# Design review: a nanobody against a DUF465 domain-containing protein

The surface covered here is a mostly helical stretch of the target that changes character along its length. One end is crowded with charge, glutamates beside an arginine; the other is greasier, with leucine, valine and phenylalanine side chains exposed. The target is a DUF465 domain-containing protein from Methylobacteriaceae, and the binder is a nanobody, a single antibody domain that makes contact through three loops (CDR1, CDR2 and CDR3) and part of its framework. Every structure and every binding outcome below is computed, none is measured, and whether any of these designs really binds is unknown.

Target sequence: MRTVSNEPHAGPLGTADPEEAAFLALHAEREEIERSLALAQVRQRFGQDDEEIERARAEERELLLSLDRLMTRIRAAEYKRQPGARRW
Starting binder sequence: EVQLQASGGGFVQPGGSLRLSCAASGYISSILMVGWFRQAPGKEREFVSAIFTRGPDDTYYADSVKGRFTISRDNSKNTVYLQMNSLRAEDTATYYCAPLDPLLYRSLVEDDDYWGQGTQVTVSS

A model of the two together, with the target as the first chain:
Amino acid sequence: MRTVSNEPHAGPLGTADPEEAAFLALHAEREEIERSLALAQVRQRFGQDDEEIERARAEERELLLSLDRLMTRIRAAEYKRQPGARRW
Amino acid sequence: EVQLQASGGGFVQPGGSLRLSCAASGYISSILMVGWFRQAPGKEREFVSAIFTRGPDDTYYADSVKGRFTISRDNSKNTVYLQMNSLRAEDTATYYCAPLDPLLYRSLVEDDDYWGQGTQVTVSS
């Protein structure tokens, strides 16, 4: 068993910009989904029984939907951070 | 694209040990997860072990190798290792290492180039 840190990141700058913290949290969430997705795909292809394989297939479908919604949020956040983006 | 090359196979007696290496052509941390797989003649390729190469280095093992094999990484050398202890005849196979990228994995797994040449491990008296 290995320990995985899911702690919210604390910026090393100490300024705690809420928009930057939220953007970094989105990317941390993306990494978690991608890690789970990689594992689901391995279990789907190399699982030892049909129940494990079907559970992994269902999990993959859920994770892909979650990733798609998250990537929409990430792209929007990236646009706001670009030079020239209007801030309202 | 980072490519992976497995090496370190050989002949060993039952109960022996080998360490396999999976060297990357570039930064191994650009790959989310590296997996070890094996295929014996006449059998399907099977999962052996996997490790995340960036962030926390969580590891995973097939039940058949738990407690005998240890996967590890050294990102400064762009290499993942598989330490194989207490080897048995059923561990005889060609061993492959491959990137596990969730978006690419689904499209590349049937491509022979995805798996590379592998490294032969033979456990025999």

Numbering runs sequentially along each chain, so binder positions do not follow antibody numbering schemes. In the starting model, binder Leu32 and Met33 in CDR1 lie against target Glu34, Arg35 and Leu39. In CDR2, binder Phe52 covers target Arg35 and Leu39, Arg54 forms a salt bridge with target Glu31, and Asp58 forms one with target Arg35. CDR3 contributes Leu100, Pro102 and Tyr105 along target Glu34 to Val42, while framework residues Phe37, Phe47 and Trp115 gather around target Phe46. This design is the first template. Each candidate is compared with the current template and replaces it only if it ranks higher.

1. The first candidate makes three changes: Leu32 to Phe in CDR1, and Phe52 to Leu and Arg54 to Lys in CDR2. It is predicted to bind worse, and the template stands. In the template, Leu32 lies on target Glu34 and Arg35, Phe52 on Arg35 and Leu39, and Arg54 pairs with Glu31 while its backbone hydrogen-bonds to Arg35. The model gives no trustworthy placement for the new side chains, so the contacts cannot say which change is at fault.

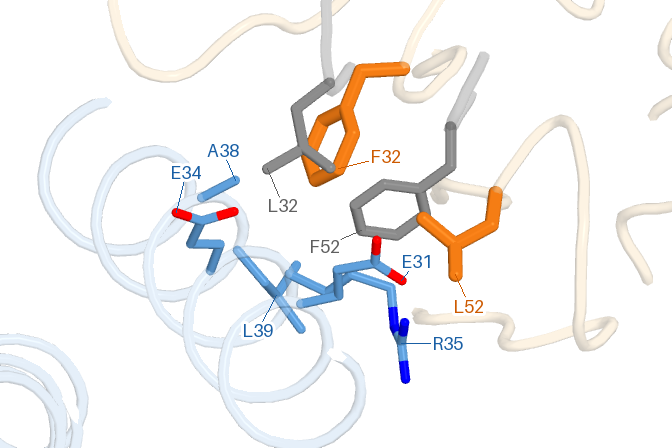
Binder changes Leu32 to Phe and Phe52 to Leu near target Glu31, Glu34, Arg35, Ala38 and Leu39, with the old side chains gray, the new ones orange and the target residues blue. In every panel, a dashed line is a polar contact in that particular model; the text counts only contacts that most of the models share.

2. This candidate combines Leu32 to Tyr in CDR1 with Phe52 to Glu and Thr59 to Gln in CDR2. Its predicted affinity falls sharply. Leu32 and Phe52 both rest on target Arg35 in the template, whereas Thr59 has no lasting contact. No reliable pose emerges for the candidate. One plausible inference is that Glu52 adds negative charge beside an already acidic patch, though the three changes are not separated.

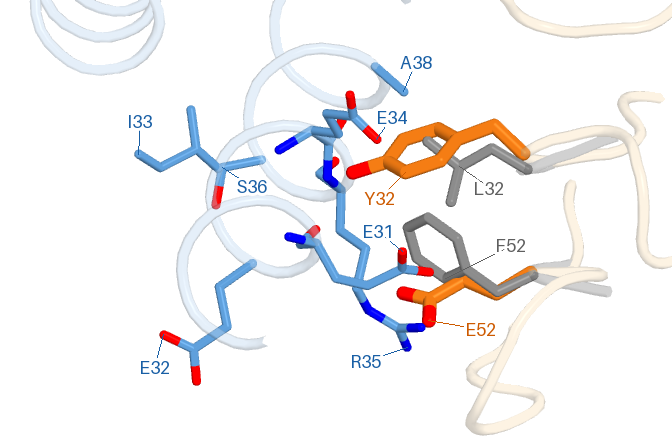
Binder changes Leu32 to Tyr and Phe52 to Glu, laid onto the template's pose, near target Glu31, Glu32, Ile33, Glu34, Arg35, Ser36 and Ala38.

3. Here Leu32 becomes Asn in CDR1, Thr59 becomes Val in CDR2 and Arg106 becomes Val in CDR3. The candidate ranks lower than the template. Binder Asn32 gives up Leu32's contacts with target Glu34 and Arg35 and only grazes Ala38, while positions 59 and 106 touch nothing steadily before or after. The binder also shifts, and Pro102 leaves Glu34. Asn is smaller in reach and more polar than Leu, which may explain the weaker CDR1 contact.

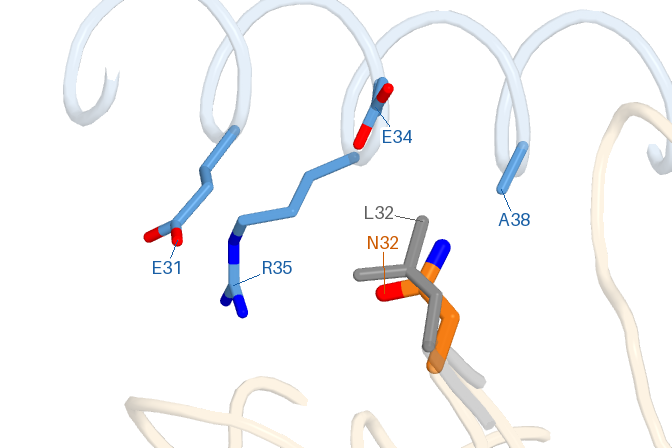
Binder change Leu32 to Asn near target Glu31, Glu34, Arg35 and Ala38.

4. A single change, Arg54 to Lys in CDR2, is predicted to be harmful. Binder Arg54 holds target Glu31 in a salt bridge, and its backbone hydrogen-bonds to target Arg35. Lys54 keeps the backbone bond but loses the salt bridge. Both side chains are positively charged, so charge alone does not account for the loss; the inference is that this spot depends on arginine's larger charged group.

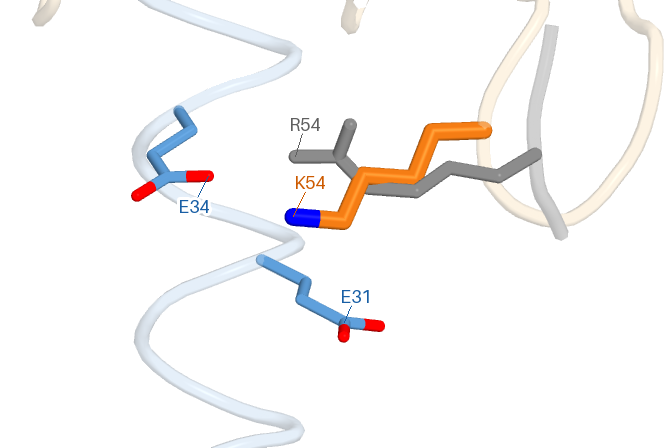
Binder change Arg54 to Lys near target Glu31 and Glu34.

5. Three changes come together: Leu32 to Trp in CDR1, Thr59 to Gln in CDR2 and Arg106 to Leu in CDR3. The candidate is expected to reduce affinity. Binder Trp32 does cover more of the charged patch, adding target Glu31 to Glu34 and Arg35. Elsewhere, however, Met33 and Phe52 both come off target Leu39, and Tyr105 comes off Gln41. Positions 59 and 106 remain without steady contacts. A likely reading is that the bulky Trp gains its contacts at the expense of its neighbors.

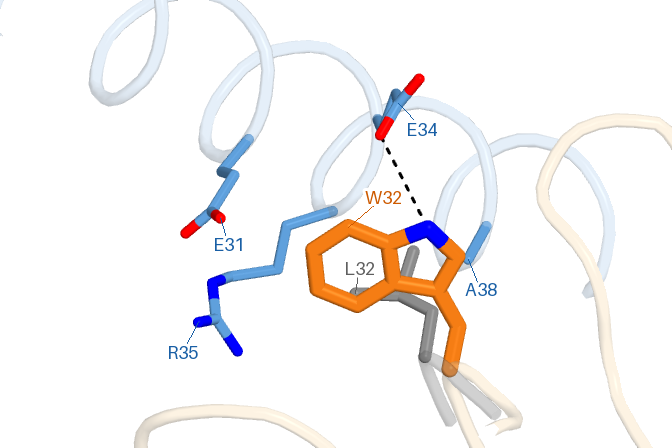
Binder change Leu32 to Trp near target Glu31, Glu34, Arg35 and Ala38.

6. Arg54 in CDR2 changes again, this time to Ser and on its own. The candidate ranks lower. The backbone hydrogen bond to target Arg35 survives, but the salt bridge with target Glu31 does not, as expected of a short, uncharged side chain. The loss spreads: binder Met33 and Phe52 no longer rest on target Leu39, and Pro102 no longer meets Glu34.

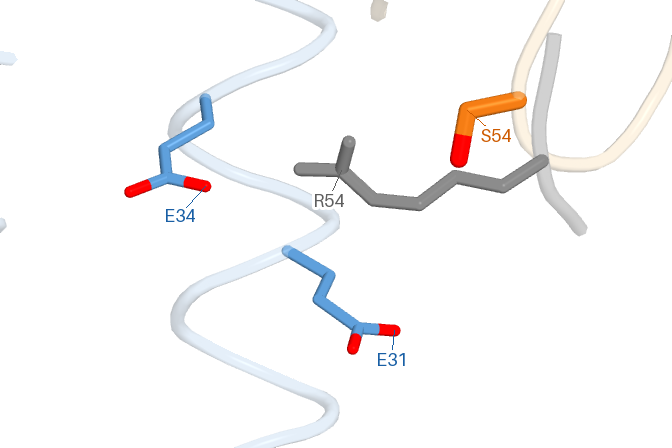
Binder change Arg54 to Ser near target Glu31 and Glu34.

7. The only change is Leu32 to Pro in CDR1. It is predicted to bind worse than the template, in which Leu32 lies on target Glu34 and Arg35. The model does not settle on a dependable position for Pro32, so there are no contacts to explain the drop.

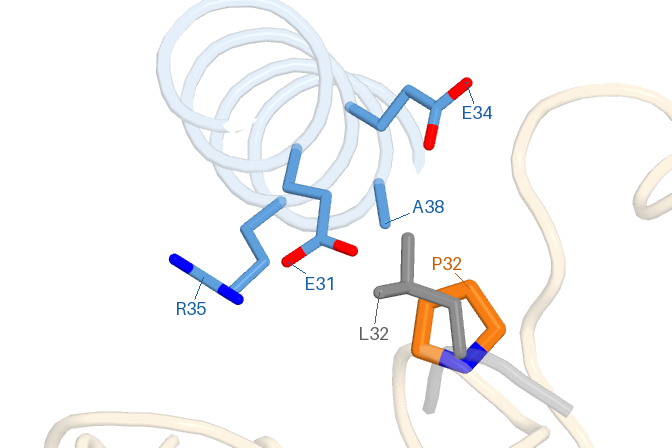
Binder change Leu32 to Pro near target Glu31, Glu34, Arg35 and Ala38.

8. This candidate carries Leu32 to Lys in CDR1, with Asp58 to Trp and Thr59 to Trp in CDR2. Predicted affinity falls. Lys32 finds no lasting partner, and neither does Trp59. Trp58 lies on target Leu39, but it replaces an aspartate that was paired with target Arg35, and an uncharged ring cannot restore that salt bridge. As the binder shifts, Phe52 gains target Ala38 and Tyr60 gains Val42 and Arg43, while Met33 and Phe52 leave Leu39 and Leu100 leaves Val42.

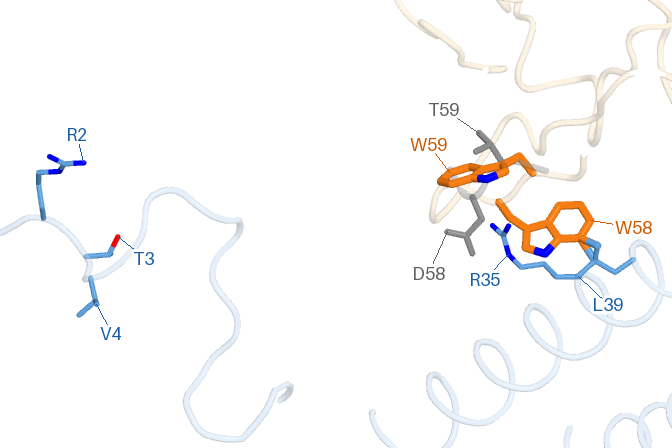
Binder changes Asp58 to Trp and Thr59 to Trp near target Arg2, Thr3, Val4, Arg35 and Leu39.

9. Arg54 to Pro, in CDR2, is tested alone. It is predicted to be harmful. The template's arginine offers both the salt bridge with target Glu31 and the backbone hydrogen bond to target Arg35. The placement of Pro54 is too uncertain to read, but proline carries no charge and so cannot replace the salt bridge.

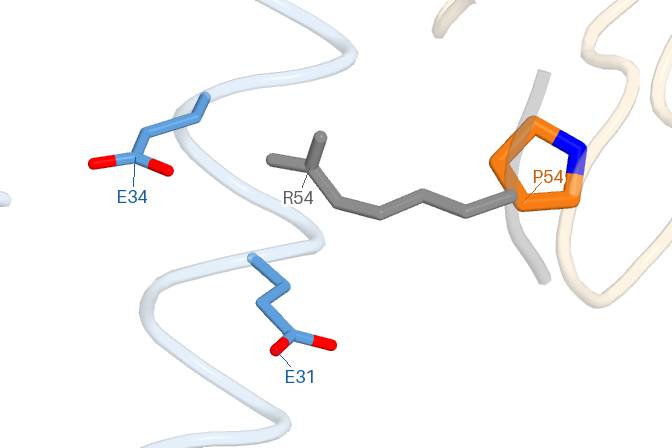
Binder change Arg54 to Pro near target Glu31 and Glu34.

10. Leu32 becomes His in CDR1, Arg54 becomes Thr in CDR2 and Arg106 becomes Leu in CDR3. The candidate is predicted to bind worse. His32 has no steady contact, Thr54 keeps only the backbone bond to target Arg35, and Leu106 just brushes Gln41. The shifted pose brings binder Phe37 onto target Val42 and Glu46 into a hydrogen bond with Gln48, but it loses Phe52 on Leu39, Pro102 on Glu34 and the salt bridge between Asp58 and Arg35. The loss of two salt bridges probably outweighs the gains.

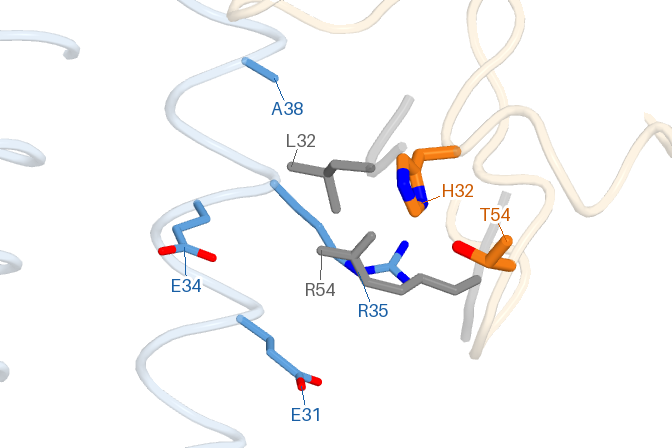
Binder changes Leu32 to His and Arg54 to Thr near target Glu31, Glu34, Arg35 and Ala38.

11. Two changes fall in CDR2, Phe52 to Tyr and Arg54 to Lys, and one in CDR3, Leu100 to Phe. Together they rank lower. Leu100 lies on target Val42 in the template, next to the contacts already described for Phe52 and Arg54. None of the three new side chains can be placed with confidence. Arg54 to Lys also ranks lower alone, so it may contribute here, but the blame cannot be divided.

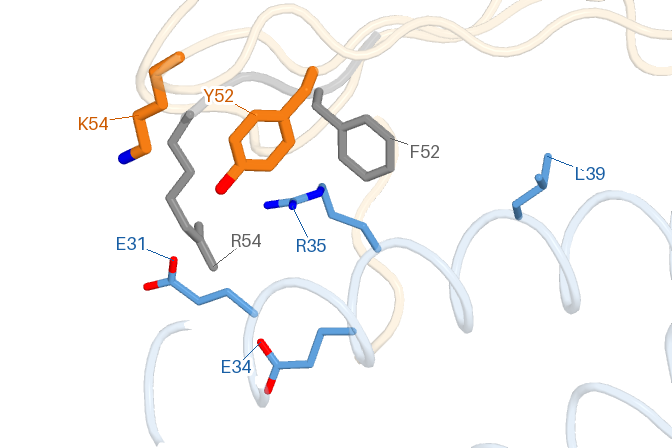
Binder changes Phe52 to Tyr and Arg54 to Lys near target Glu31, Glu34, Arg35 and Leu39.

12. Pro102 to Ala, a lone change in CDR3, is predicted to be harmless: the candidate ranks about level with the template, which therefore stays. Pro102 touches target Glu34, Leu37 and Ala38, and Ala102 touches nothing steadily. The binder shifts, with Met33 and Tyr60 leaving target Leu39 for Val42 and Leu32 losing Glu34. New contacts may roughly offset the lost ones.

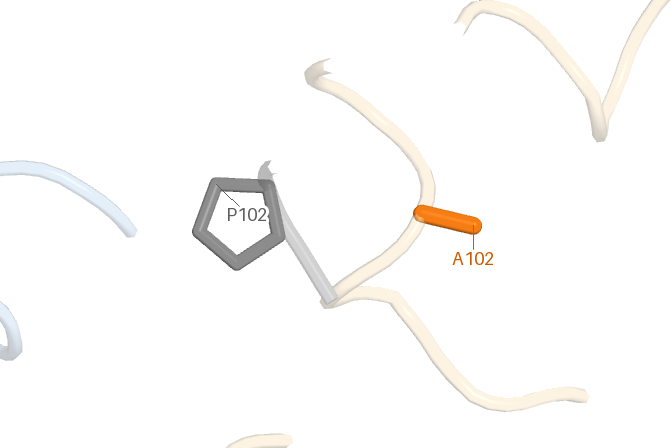
Binder change Pro102 to Ala, with the template laid onto the candidate's pose and no target residue close enough to be drawn.

13. The single change is Phe52 to Tyr in CDR2. It is expected to enhance affinity, and Tyr52 is carried forward into a new template. Tyr52 stays on target Arg35 and gains a hydrogen bond to target Glu31, though it gives up Leu39. The likely benefit is that tyrosine keeps the aromatic ring and adds a polar group that suits an acidic neighbor. Around it, binder Met33 gains Arg35, Phe37 gains Val42 and Arg45 gains Phe46, while Phe47 leaves Phe46 and the backbone bonds from Arg54 and Pro56 to Arg35 disappear.

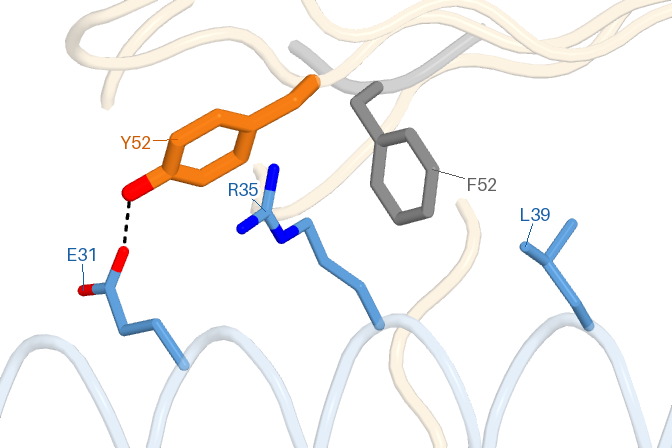
Binder change Phe52 to Tyr near target Glu31, Arg35 and Leu39.

14. Working from the Tyr52 template, this candidate changes Met33 to Glu in CDR1, Tyr52 to Gln in CDR2 and Tyr105 to His in CDR3. It is predicted to bind far worse. In the template, Met33 lies on target Arg35 and Leu39, Tyr52 serves Glu31 and Arg35, and Tyr105 covers Gln41 and Val42. No credible pose replaces these contacts. Putting a charged Glu33 where Met33 met greasy Leu39 is one plausible cause among the three.

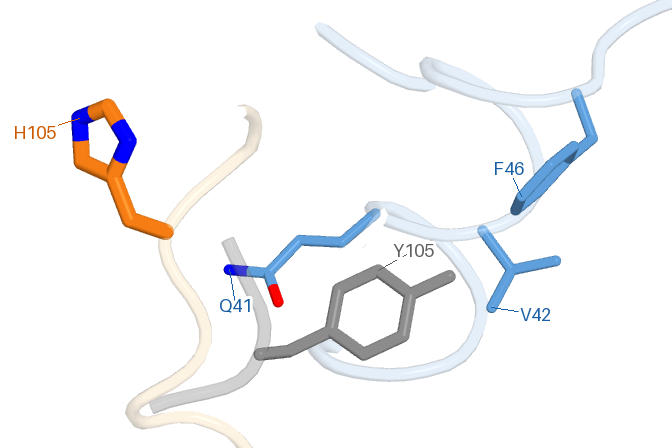
Binder change Tyr105 to His, laid onto the template's pose, near target Gln41, Val42 and Phe46.

15. Ala50 to Leu, in CDR2, is tried by itself. The candidate ranks lower. Ala50 only grazes target Leu39, and the larger Leu50 does little more, grazing Leu39 and Val42. Binder Phe47 returns to target Phe46, but Phe37 and Tyr105 leave Val42 and Arg45 leaves Phe46. The extra bulk may push neighbors aside without earning a firm contact of its own.

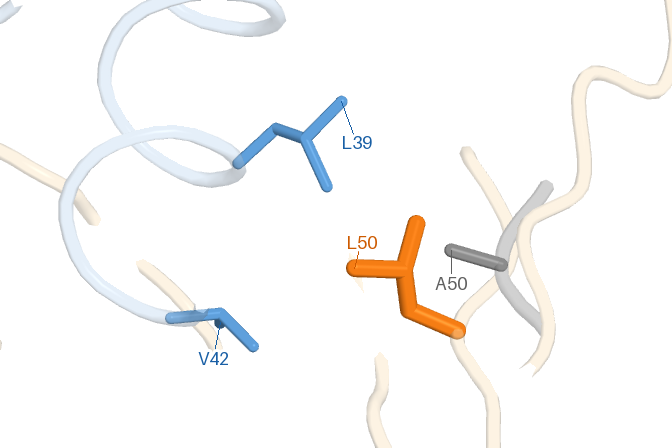
Binder change Ala50 to Leu near target Leu39 and Val42.

16. This candidate joins Leu32 to Pro in CDR1, Tyr52 to Lys in CDR2 and Pro102 to Gly in CDR3. It is predicted to bind better, and all three changes enter the template. Pro32 keeps target Arg35 but drops Glu34, and Gly102 has no steady contact. Lys52 exchanges the hydrogen bond with target Glu31 for a salt bridge with Glu32, while lying close to the like-charged Arg35. The pose shifts: binder Glu46 reaches Gln48, and Phe47 trades Val42 for Leu39 and Arg43, while Asp58 loses its salt bridge and Tyr105 leaves Gln41. The new salt bridge may help, but nothing isolates Lys52 from its two companions.

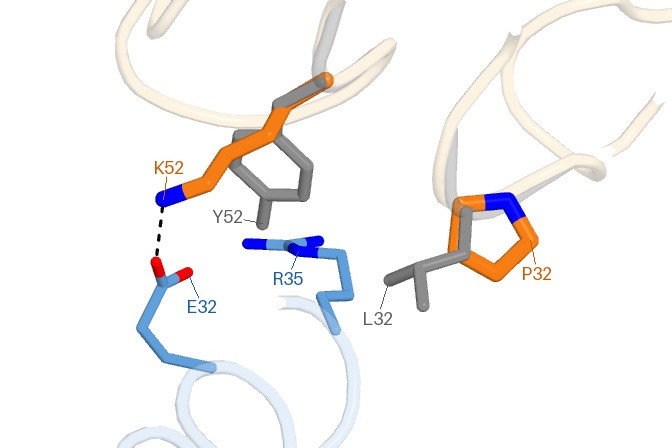
Binder changes Tyr52 to Lys and Leu32 to Pro, with the previous template laid onto the candidate's pose, near target Glu32 and Arg35.

17. Arg54 to Gly and Asp58 to Ala in CDR2 are combined with Leu100 to Phe in CDR3. Predicted affinity falls by a large margin. In the current template, Arg54 sits near like-charged target Arg35 and Asp58 near like-charged Glu32, so removing both charges might have looked favorable. Gly54 and Ala58 make no steady contact, and Phe100 keeps target Val42 but loses Leu39. The pose also moves, costing Leu103 its contact with Phe46, Leu104 with Ala38 and Val109 with Arg45. This wider loss of CDR3 contacts is the likeliest reason, though its trigger is unclear.

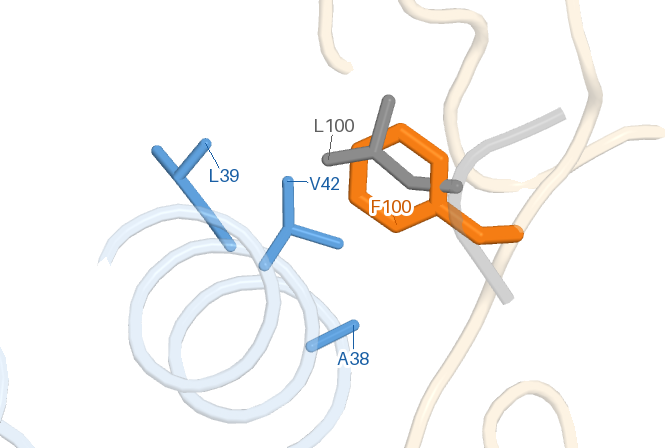
Binder change Leu100 to Phe near target Ala38, Leu39 and Val42.

The best design overall is the candidate from paragraph 16, which differs from the starting binder by Leu32 to Pro, Phe52 to Lys and Pro102 to Gly. It ranks far higher than the start, although its modelled interface is only moderately confident.

Final binder sequence: EVQLQASGGGFVQPGGSLRLSCAASGYISSIPMVGWFRQAPGKEREFVSAIKTRGPDDTYYADSVKGRFTISRDNSKNTVYLQMNSLRAEDTATYYCAPLDGLLYRSLVEDDDYWGQGTQVTVSS

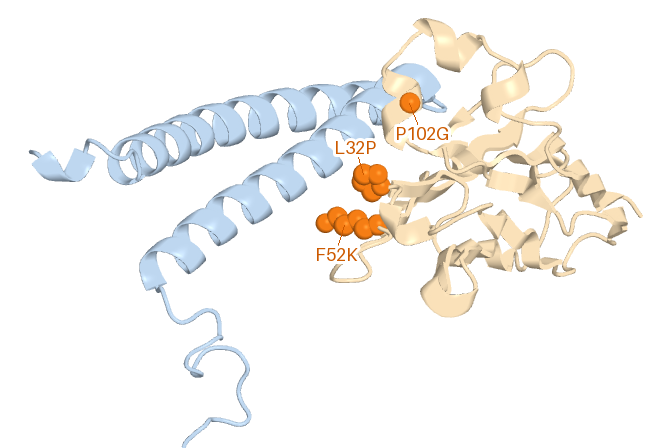
The whole final complex, with the target pale blue, the binder pale orange and the side chains that differ from the start shown as orange spheres.

What the predictions favor is a binder that matches both characters of this surface. At the charged end, position 52 matters most clearly. Tyr ranks above Phe in a direct comparison, and Lys appears in the best design, so a side chain that can engage target Glu31 or Glu32 while lying along Arg35 looks suitable. Leu, Glu and Gln at 52 occur only in poorer combinations. Position 54 favors Arg: Lys, Ser and Pro each rank lower alone in the starting design, and Thr and Gly appear only in losing groups. Its salt bridge with Glu31 is absent from the final model, however, so its role there is less certain. Asp58 is also best left alone for now, since Trp and Ala there come only with losing combinations.

At the greasier end, the final model relies on binder Met33, Phe37, Phe47, Tyr60, Leu100, Leu103, Leu104, Val109 and Trp115, spread over target Leu39, Val42, Phe46 and their neighbors. These positions call for hydrophobic or aromatic side chains, although most were never varied. Phe100 appears only in losing groups, and Leu50, tested alone, argues against adding bulk at Ala50.

Some positions depend on context. Pro32 ranks lower alone in the starting design yet belongs to the best one, while larger or more polar replacements there appear only in losing combinations. Position 102 seems tolerant, since Ala is neutral and Gly is part of the best design. Changes at 59 and 106 bring no firm contact and no demonstrated gain. The things to avoid are extra negative charge near the glutamates, polar or charged groups facing Leu39, and bulk that displaces its neighbors. The most useful next comparison would be Lys52 by itself in the Tyr52 template.